Mutational analysis of a minibinder against a YpoC-like domain

The binder covers a helical stretch near the C-terminus of a YpoC-like domain-containing protein from Bacillaceae, a surface where nonpolar side chains lie among lysines and an arginine. All structures and outcomes described here are model predictions, and none has been checked by experiment.

Target sequence: MDITVPRELKHPLFFPDVNLKGIGREGEGIFFFPELLYYTEHSGLAPWLNSENEIPKLADKWKRIKDELVSLLKKRNIDIGLQMLKGIEIYFTLLFWSNEKPVQLFEWEKEVKLLDCKPINLVERLGFIVAKYHTYPAFIQLSELFTEQQKHYARKITIEKYKQK

Starting minibinder: MEKLIKKLASMSKSEFYKFLEKLEESDNLLFLLSFFDEVEKSAGDDEEIKEALEKLKRRVVEYLENN

Co-folded model of the target and the binder:
Amino acid sequence: MDITVPRELKHPLFFPDVNLKGIGREGEGIFFFPELLYYTEHSGLAPWLNSENEIPKLADKWKRIKDELVSLLKKRNIDIGLQMLKGIEIYFTLLFWSNEKPVQLFEWEKEVKLLDCKPINLVERLGFIVAKYHTYPAFIQLSELFTEQQKHYARKITIEKYKQK
Amino acid sequence: MEKLIKKLASMSKSEFYKFLEKLEESDNLLFLLSFFDEVEKSAGDDEEIKEALEKLKRRVVEYLENN
Repeated sequence: MDITVPRELKHPLFFPDVNLKGIGREGEGIFFFPELLYYTEHSGLAPWLNSENEIPKLADKWKRIKDELVSLLKKRNIDIGLQMLKGIEIYFTLLFWSNEKPVQLFEWEKEVKLLDCKPINLVERLGFIVAKYHTYPAFIQLSELFTEQQKHYARKITIEKYKQK
Repeated sequence: MEKLIKKLASMSKSEFYKFLEKLEESDNLLFLLSFFDEVEKSAGDDEEIKEALEKLKRRVVEYLENN
């Protein structure tokens, strides 16, 4: 199937070409595939509303990507950019889905300010990661954001469960 | 499982908060919730266990709201 990247997902790092052609049913190699289908009305599925089942899957994906990045960083003259983009995708997904919202990449700096469940100073920290995504310092900061986000999410779910309304 | 719940409920507030800090550092807060659910299911009508669980749940919320 062929899809034009919707406004909500326009970002040059994740979608350098906005005309996506020959997309498989599973979205192999496509960043933000659930949101892509949702924003273009090709699917009604909203996994961000099923966070208790979806967030653990994101944590598993990050563990695998993090392990790969650690291995790559031990090697000389290795470009980590692709694996970092995969990690940043998972982080955006964890961030927005922790807040029961689909990822919004277009002007994300404004969108993340509206989120309640997030690390402090997020705009500056995530902006650095996106701008310098091929670097070791960006990997360290990304790792810290993941740890902090997972803590905030766990706290949010615990309060919601025991203070049910 | 019920022995552990009674032990946790017998802790002072300070001791329990220290336990929760360690769980958060190891990313195990949600595991504790799953454990409470399993004990609650297996306890049936045991009022002592139900009271212990409610006490622990209140302490968890207090910890999270103040830390």

Residues numbered up to 67 belong to the binder, and all higher numbers to the target. Initially, binder L29, L30, L33 and F36 of helix 3 and K57, V61 and L64 of helix 4 lie against the target between Y153 and Y162. Salt bridges join binder E24 to R155, D37 to K161 and E65 to K163. Each variant is compared with its parent, the best design at that point, which stays in place unless a replacement is stated.

1. Modelling L29→V together with Y63→H suggests much poorer binding. In the parent, L29 rests against target A154 and R155, while Y63 only grazes R155; the variant has no reliable placement on the target. Valine may be too short to fill the leucine's place, but the two mutations cannot be separated here.

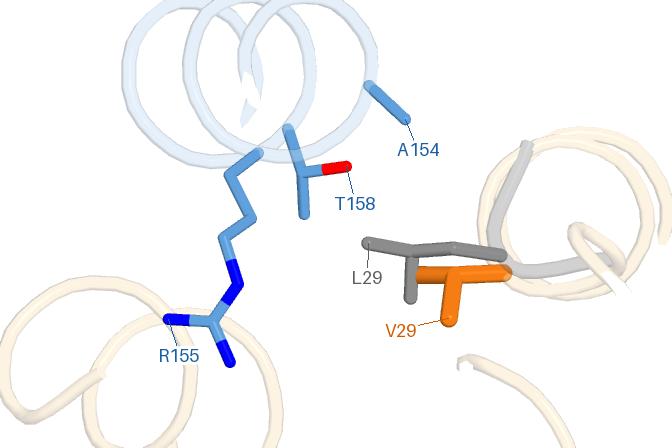
L29→V laid onto the parent's pose near target A154, R155 and T158, with the old side chain gray, the new one orange and target residues blue. Dashes in these pictures mark polar contacts in a single prediction; some don't hold up in repeat predictions, and the text doesn't count them.

2. The variant with Y63→H and E65→D should bind less tightly than the parent. Histidine brushes R155 as tyrosine did. Aspartate keeps the salt bridge to K163 but loses the glutamate's packing against it, and binder N67 gains a backbone hydrogen bond to R155. The shorter acid is a plausible cause, although the histidine may contribute.

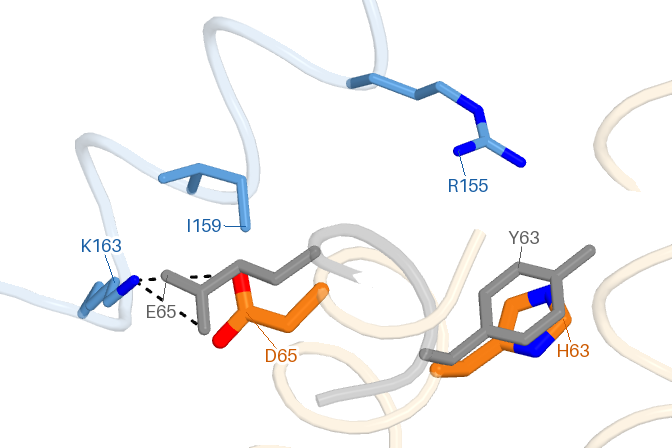
E65→D and Y63→H with target R155, I159 and K163.

3. The prediction for S10→G places it level with the parent. Neither residue at this helix 1 position makes lasting contact with the target, and the added flexibility of glycine appears to be tolerated.

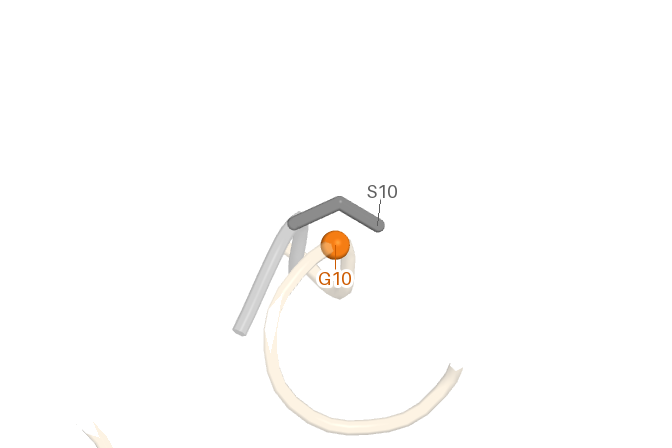
S10→G, with no target residue near enough to draw.

4. For the D27→M variant, predicted binding strength falls sharply. D27 lies in the loop before helix 3 and only skims target Q150, yet with methionine no dependable complex emerges. So slight a contact does not explain the loss.

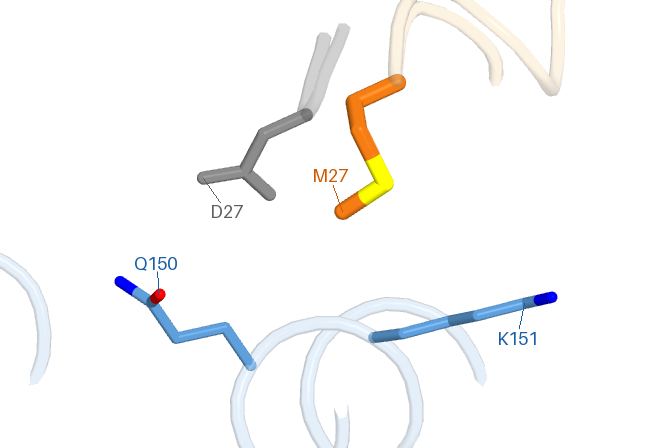
D27→M beside target Q150 and K151.

5. The mutation E24→D is predicted to be strongly destabilizing for binding. E24, on helix 2, pairs with target R155, whereas the variant finds no convincing pose. Aspartate has the same charge but one methylene fewer, which suggests that this salt bridge depends on reach.

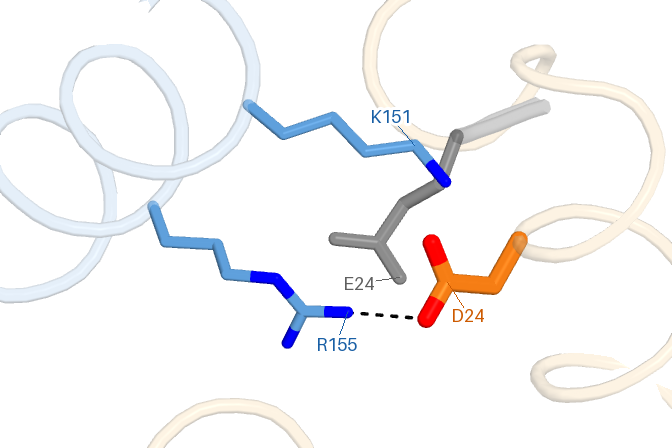
E24→D with target K151 and R155.

6. Judged against the parent, E24→Y confers diminished binding in the model. Tyrosine gives up the R155 salt bridge and leans on K151, which also gains a salt bridge from binder E25. These new contacts apparently fall short of replacing the original ion pair.

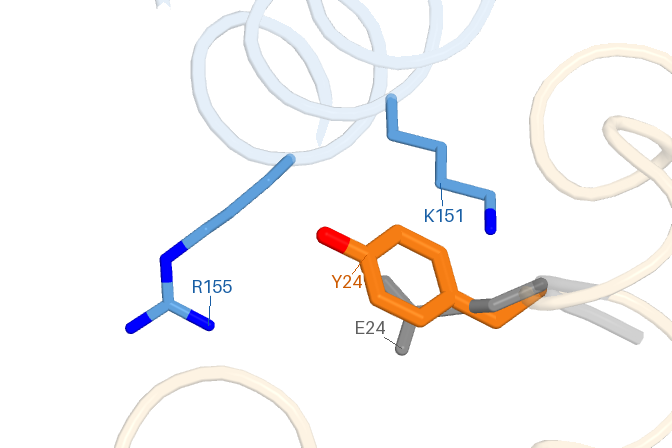
E24→Y with target K151 and R155.

7. Evaluating D37→W suggests far poorer binding. The parent's aspartate pairs with target K161, and the variant cannot be placed with confidence. Tryptophan removes the complementary charge and adds a bulky ring, either of which could be responsible.

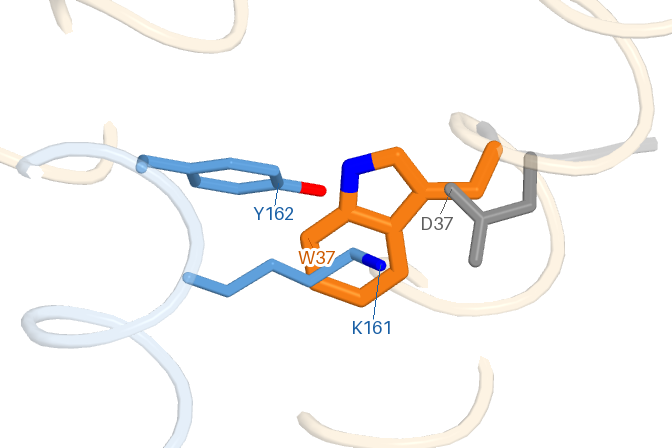
D37→W laid onto the parent's pose near target K161 and Y162.

8. The V61→K variant should bind about as well as the parent. Valine sits against target Y162, but lysine makes no persistent contact and the binder adopts a different pose. The level result therefore does not show that the original interface accepts lysine here.

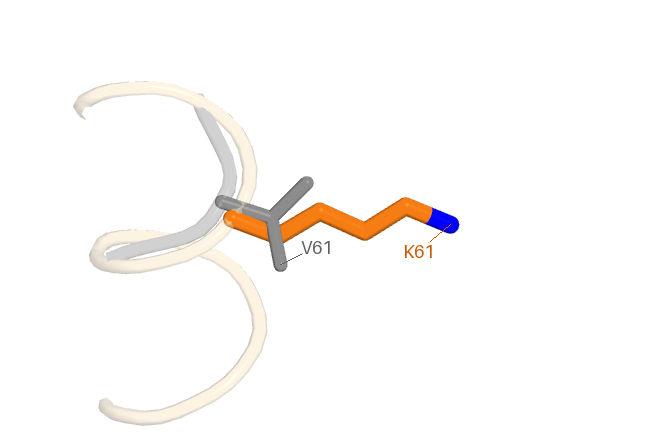
V61→K, with the old binder laid onto the new pose and no target residue near enough to draw.

9. The prediction for V60→I places it above the parent. Valine lightly touches target T158; isoleucine, one carbon larger, also reaches the edge of Y162, while binder F36 eases away from that ring. The extra carbon may fill space between helix 4 and the target, though the contacts remain light. This variant becomes the parent.

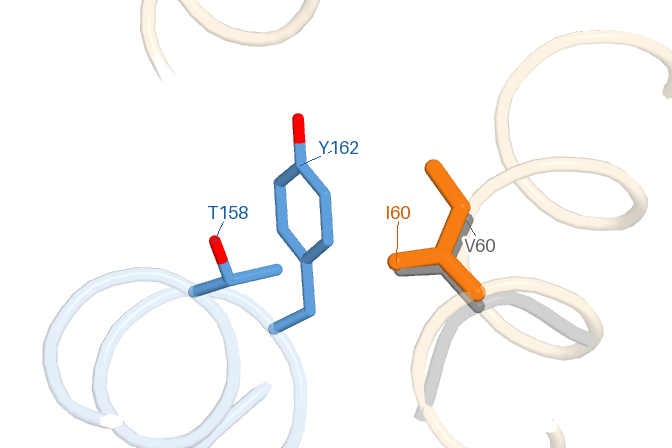
V60→I with target T158 and Y162.

10. For the F36→V variant, computed binding strength drops steeply. F36 now makes only glancing contact with Y162, yet valine leaves the binder without a credible pose. The target contact hardly accounts for this, so the ring may instead support the binder's own helical packing.

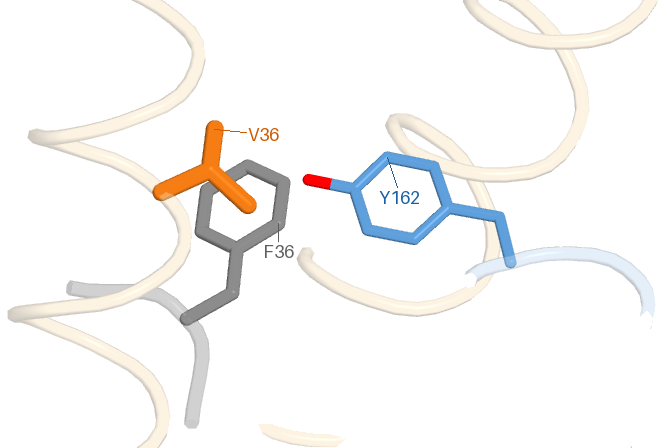
F36→V beside target Y162.

11. Introduced into the I60 parent, E24→D is predicted to destabilize binding severely. Glutamate here lies along K151 as well as pairing with R155, and aspartate again yields no reliable complex. The repeat strengthens the inference that charge alone is insufficient.

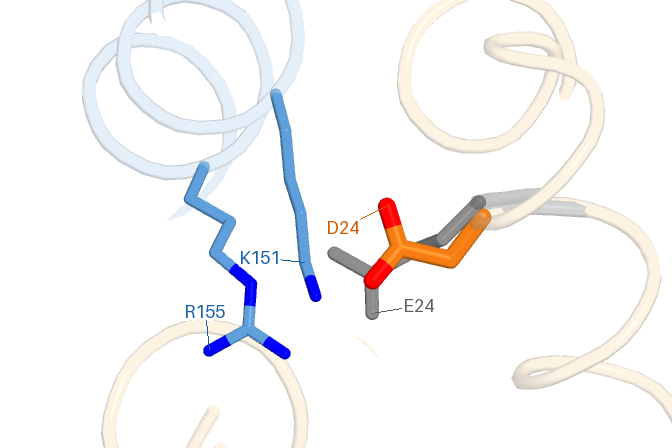
E24→D laid onto the parent's pose near target K151 and R155.

12. Judged against the I60 parent, D27→M confers no appreciable change in predicted binding. Where aspartate skims Q150, the longer, nonpolar methionine settles against both Q150 and K151, without evident benefit. The contrast with variant 4 shows that a mutation's modelled effect can depend on the surrounding sequence.

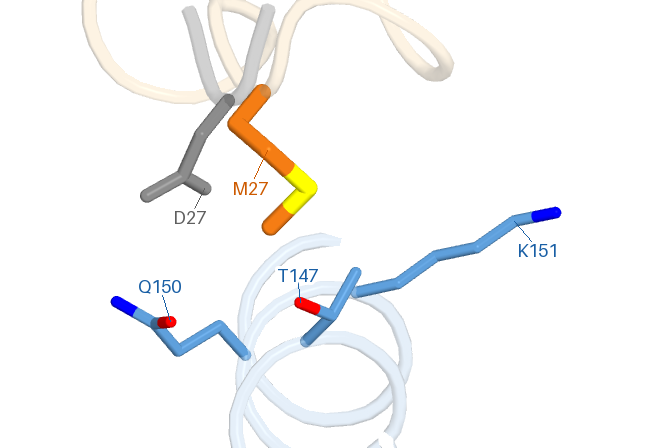
D27→M with target T147, Q150 and K151.

13. Modelling L64→D suggests much weaker binding. Leucine nestles among target R155, T158 and I159, whereas aspartate holds no stable contact and the binder takes another pose. Despite the nearby arginine, this site seems to need a hydrocarbon side chain, probably because burying a carboxylate is costly.

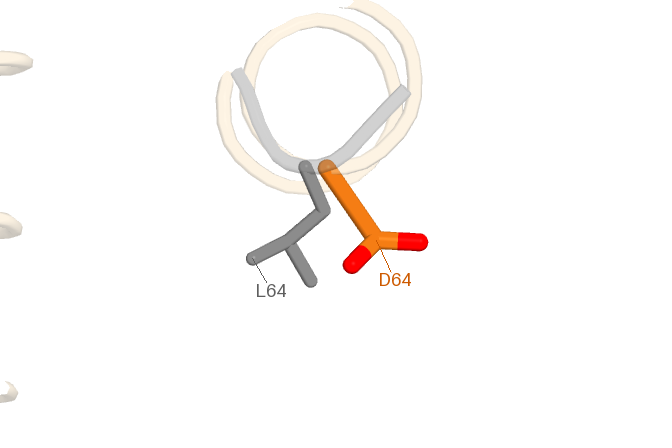
L64→D, with the old binder laid onto the new pose and no target residue near enough to draw.

14. The variant with D27→M and L33→V should bind more tightly than the parent. M27 again lies against Q150 and K151, and V33 keeps the leucine's partners, T158, K161 and Y162. Binder I60 now packs fully against Y162, and V61 reaches K163, perhaps because the smaller residue at 33 lets helix 4 approach. Since D27→M alone is neutral in this parent, the gain seems to require L33→V, by itself or with the methionine. Both mutations join I60 in the new parent.

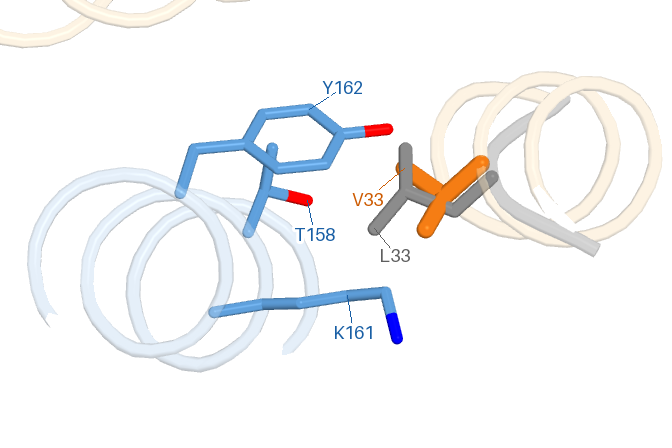
L33→V with target T158, K161 and Y162.

15. The prediction for E24→A places it far below the parent. Glutamate packs against K151 and R155 and forms the salt bridge, while alanine merely grazes K151. Binder L29 also loses R155, and a new contact between M27 and T147 does not compensate. E24 may thus help hold the arginine where L29 can meet it.

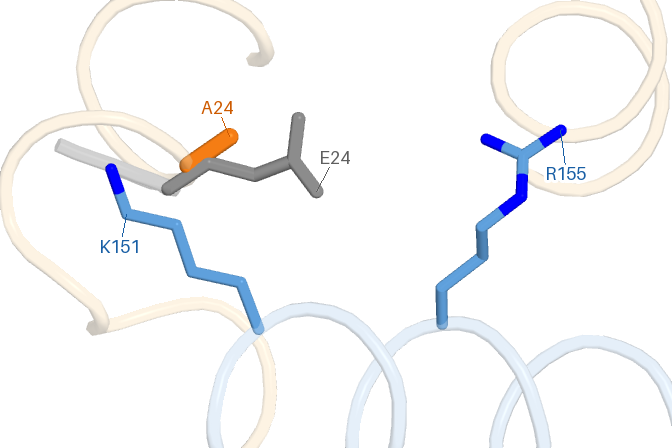
E24→A with target K151 and R155.

16. For the variant with E24→M and V33→P, expected binding strength shrinks greatly. Methionine cannot form the salt bridge and scarcely touches K151, and L29 again loses R155. Proline retains K161 but lets go of T158 and Y162, although F36 returns to Y162. Both the missing charge and a proline within helix 3 are plausible causes, and their shares are unresolved.

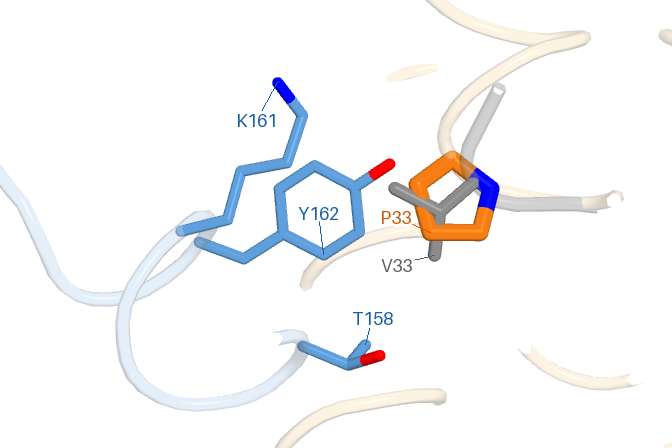
V33→P with target T158, K161 and Y162.

17. The pair S34→D and E38→R is predicted to be neutral for binding. Neither helix 3 position engages the target consistently, before or after mutation, which probably explains why the altered charges matter little.

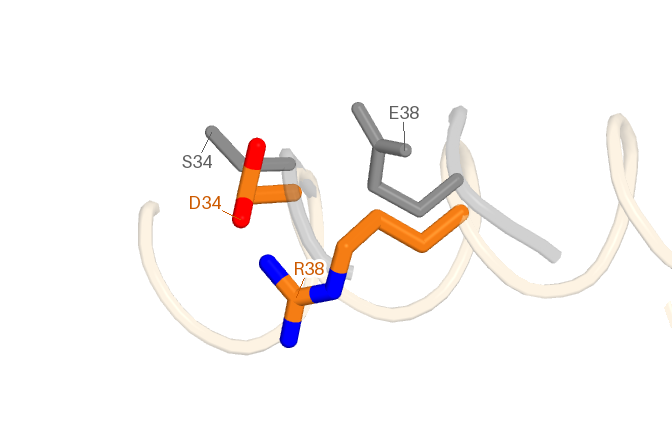
S34→D and E38→R, with no target residue near enough to draw.

The best design overall is variant 14, which carries D27→M, L33→V and V60→I. It is predicted to bind far better than the starting design, with a confidently modelled interface.

Final sequence: MEKLIKKLASMSKSEFYKFLEKLEESMNLLFLVSFFDEVEKSAGDDEEIKEALEKLKRRIVEYLENN

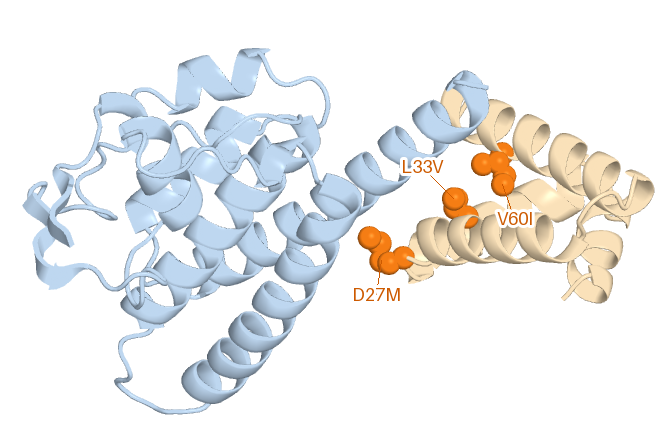
The final complex, with the target pale blue, the binder pale orange and side chains that differ from the start as orange spheres.

The predictions favor a nonpolar core flanked by acids that meet the target's basic residues. Binder position 24 prefers glutamate, which has both the charge and the length to pair with R155; every replacement tried fares worse. Aspartate at 37 pairs with K161 and glutamate at 65 with K163, though the evidence for each is narrower. In the core, leucines at 29 and 30 cover A154 and its neighbours, and leucine at 64 covers R155, T158 and I159 while its backbone hydrogen-bonds to R155. Around target Y162, the favored arrangement is valine at 33 and isoleucine at 60, alongside K57 and V61, with phenylalanine retained at 36. Methionine at 27 fits against Q150 and K151, but is tolerated only in the designs carrying I60. The models disfavor shortening or neutralizing E24, a charge at 64, tryptophan at 37 and valine at 36, and proline at 33 is suspect. Positions 10, 34 and 38 accept the changes tried, with no predicted gain.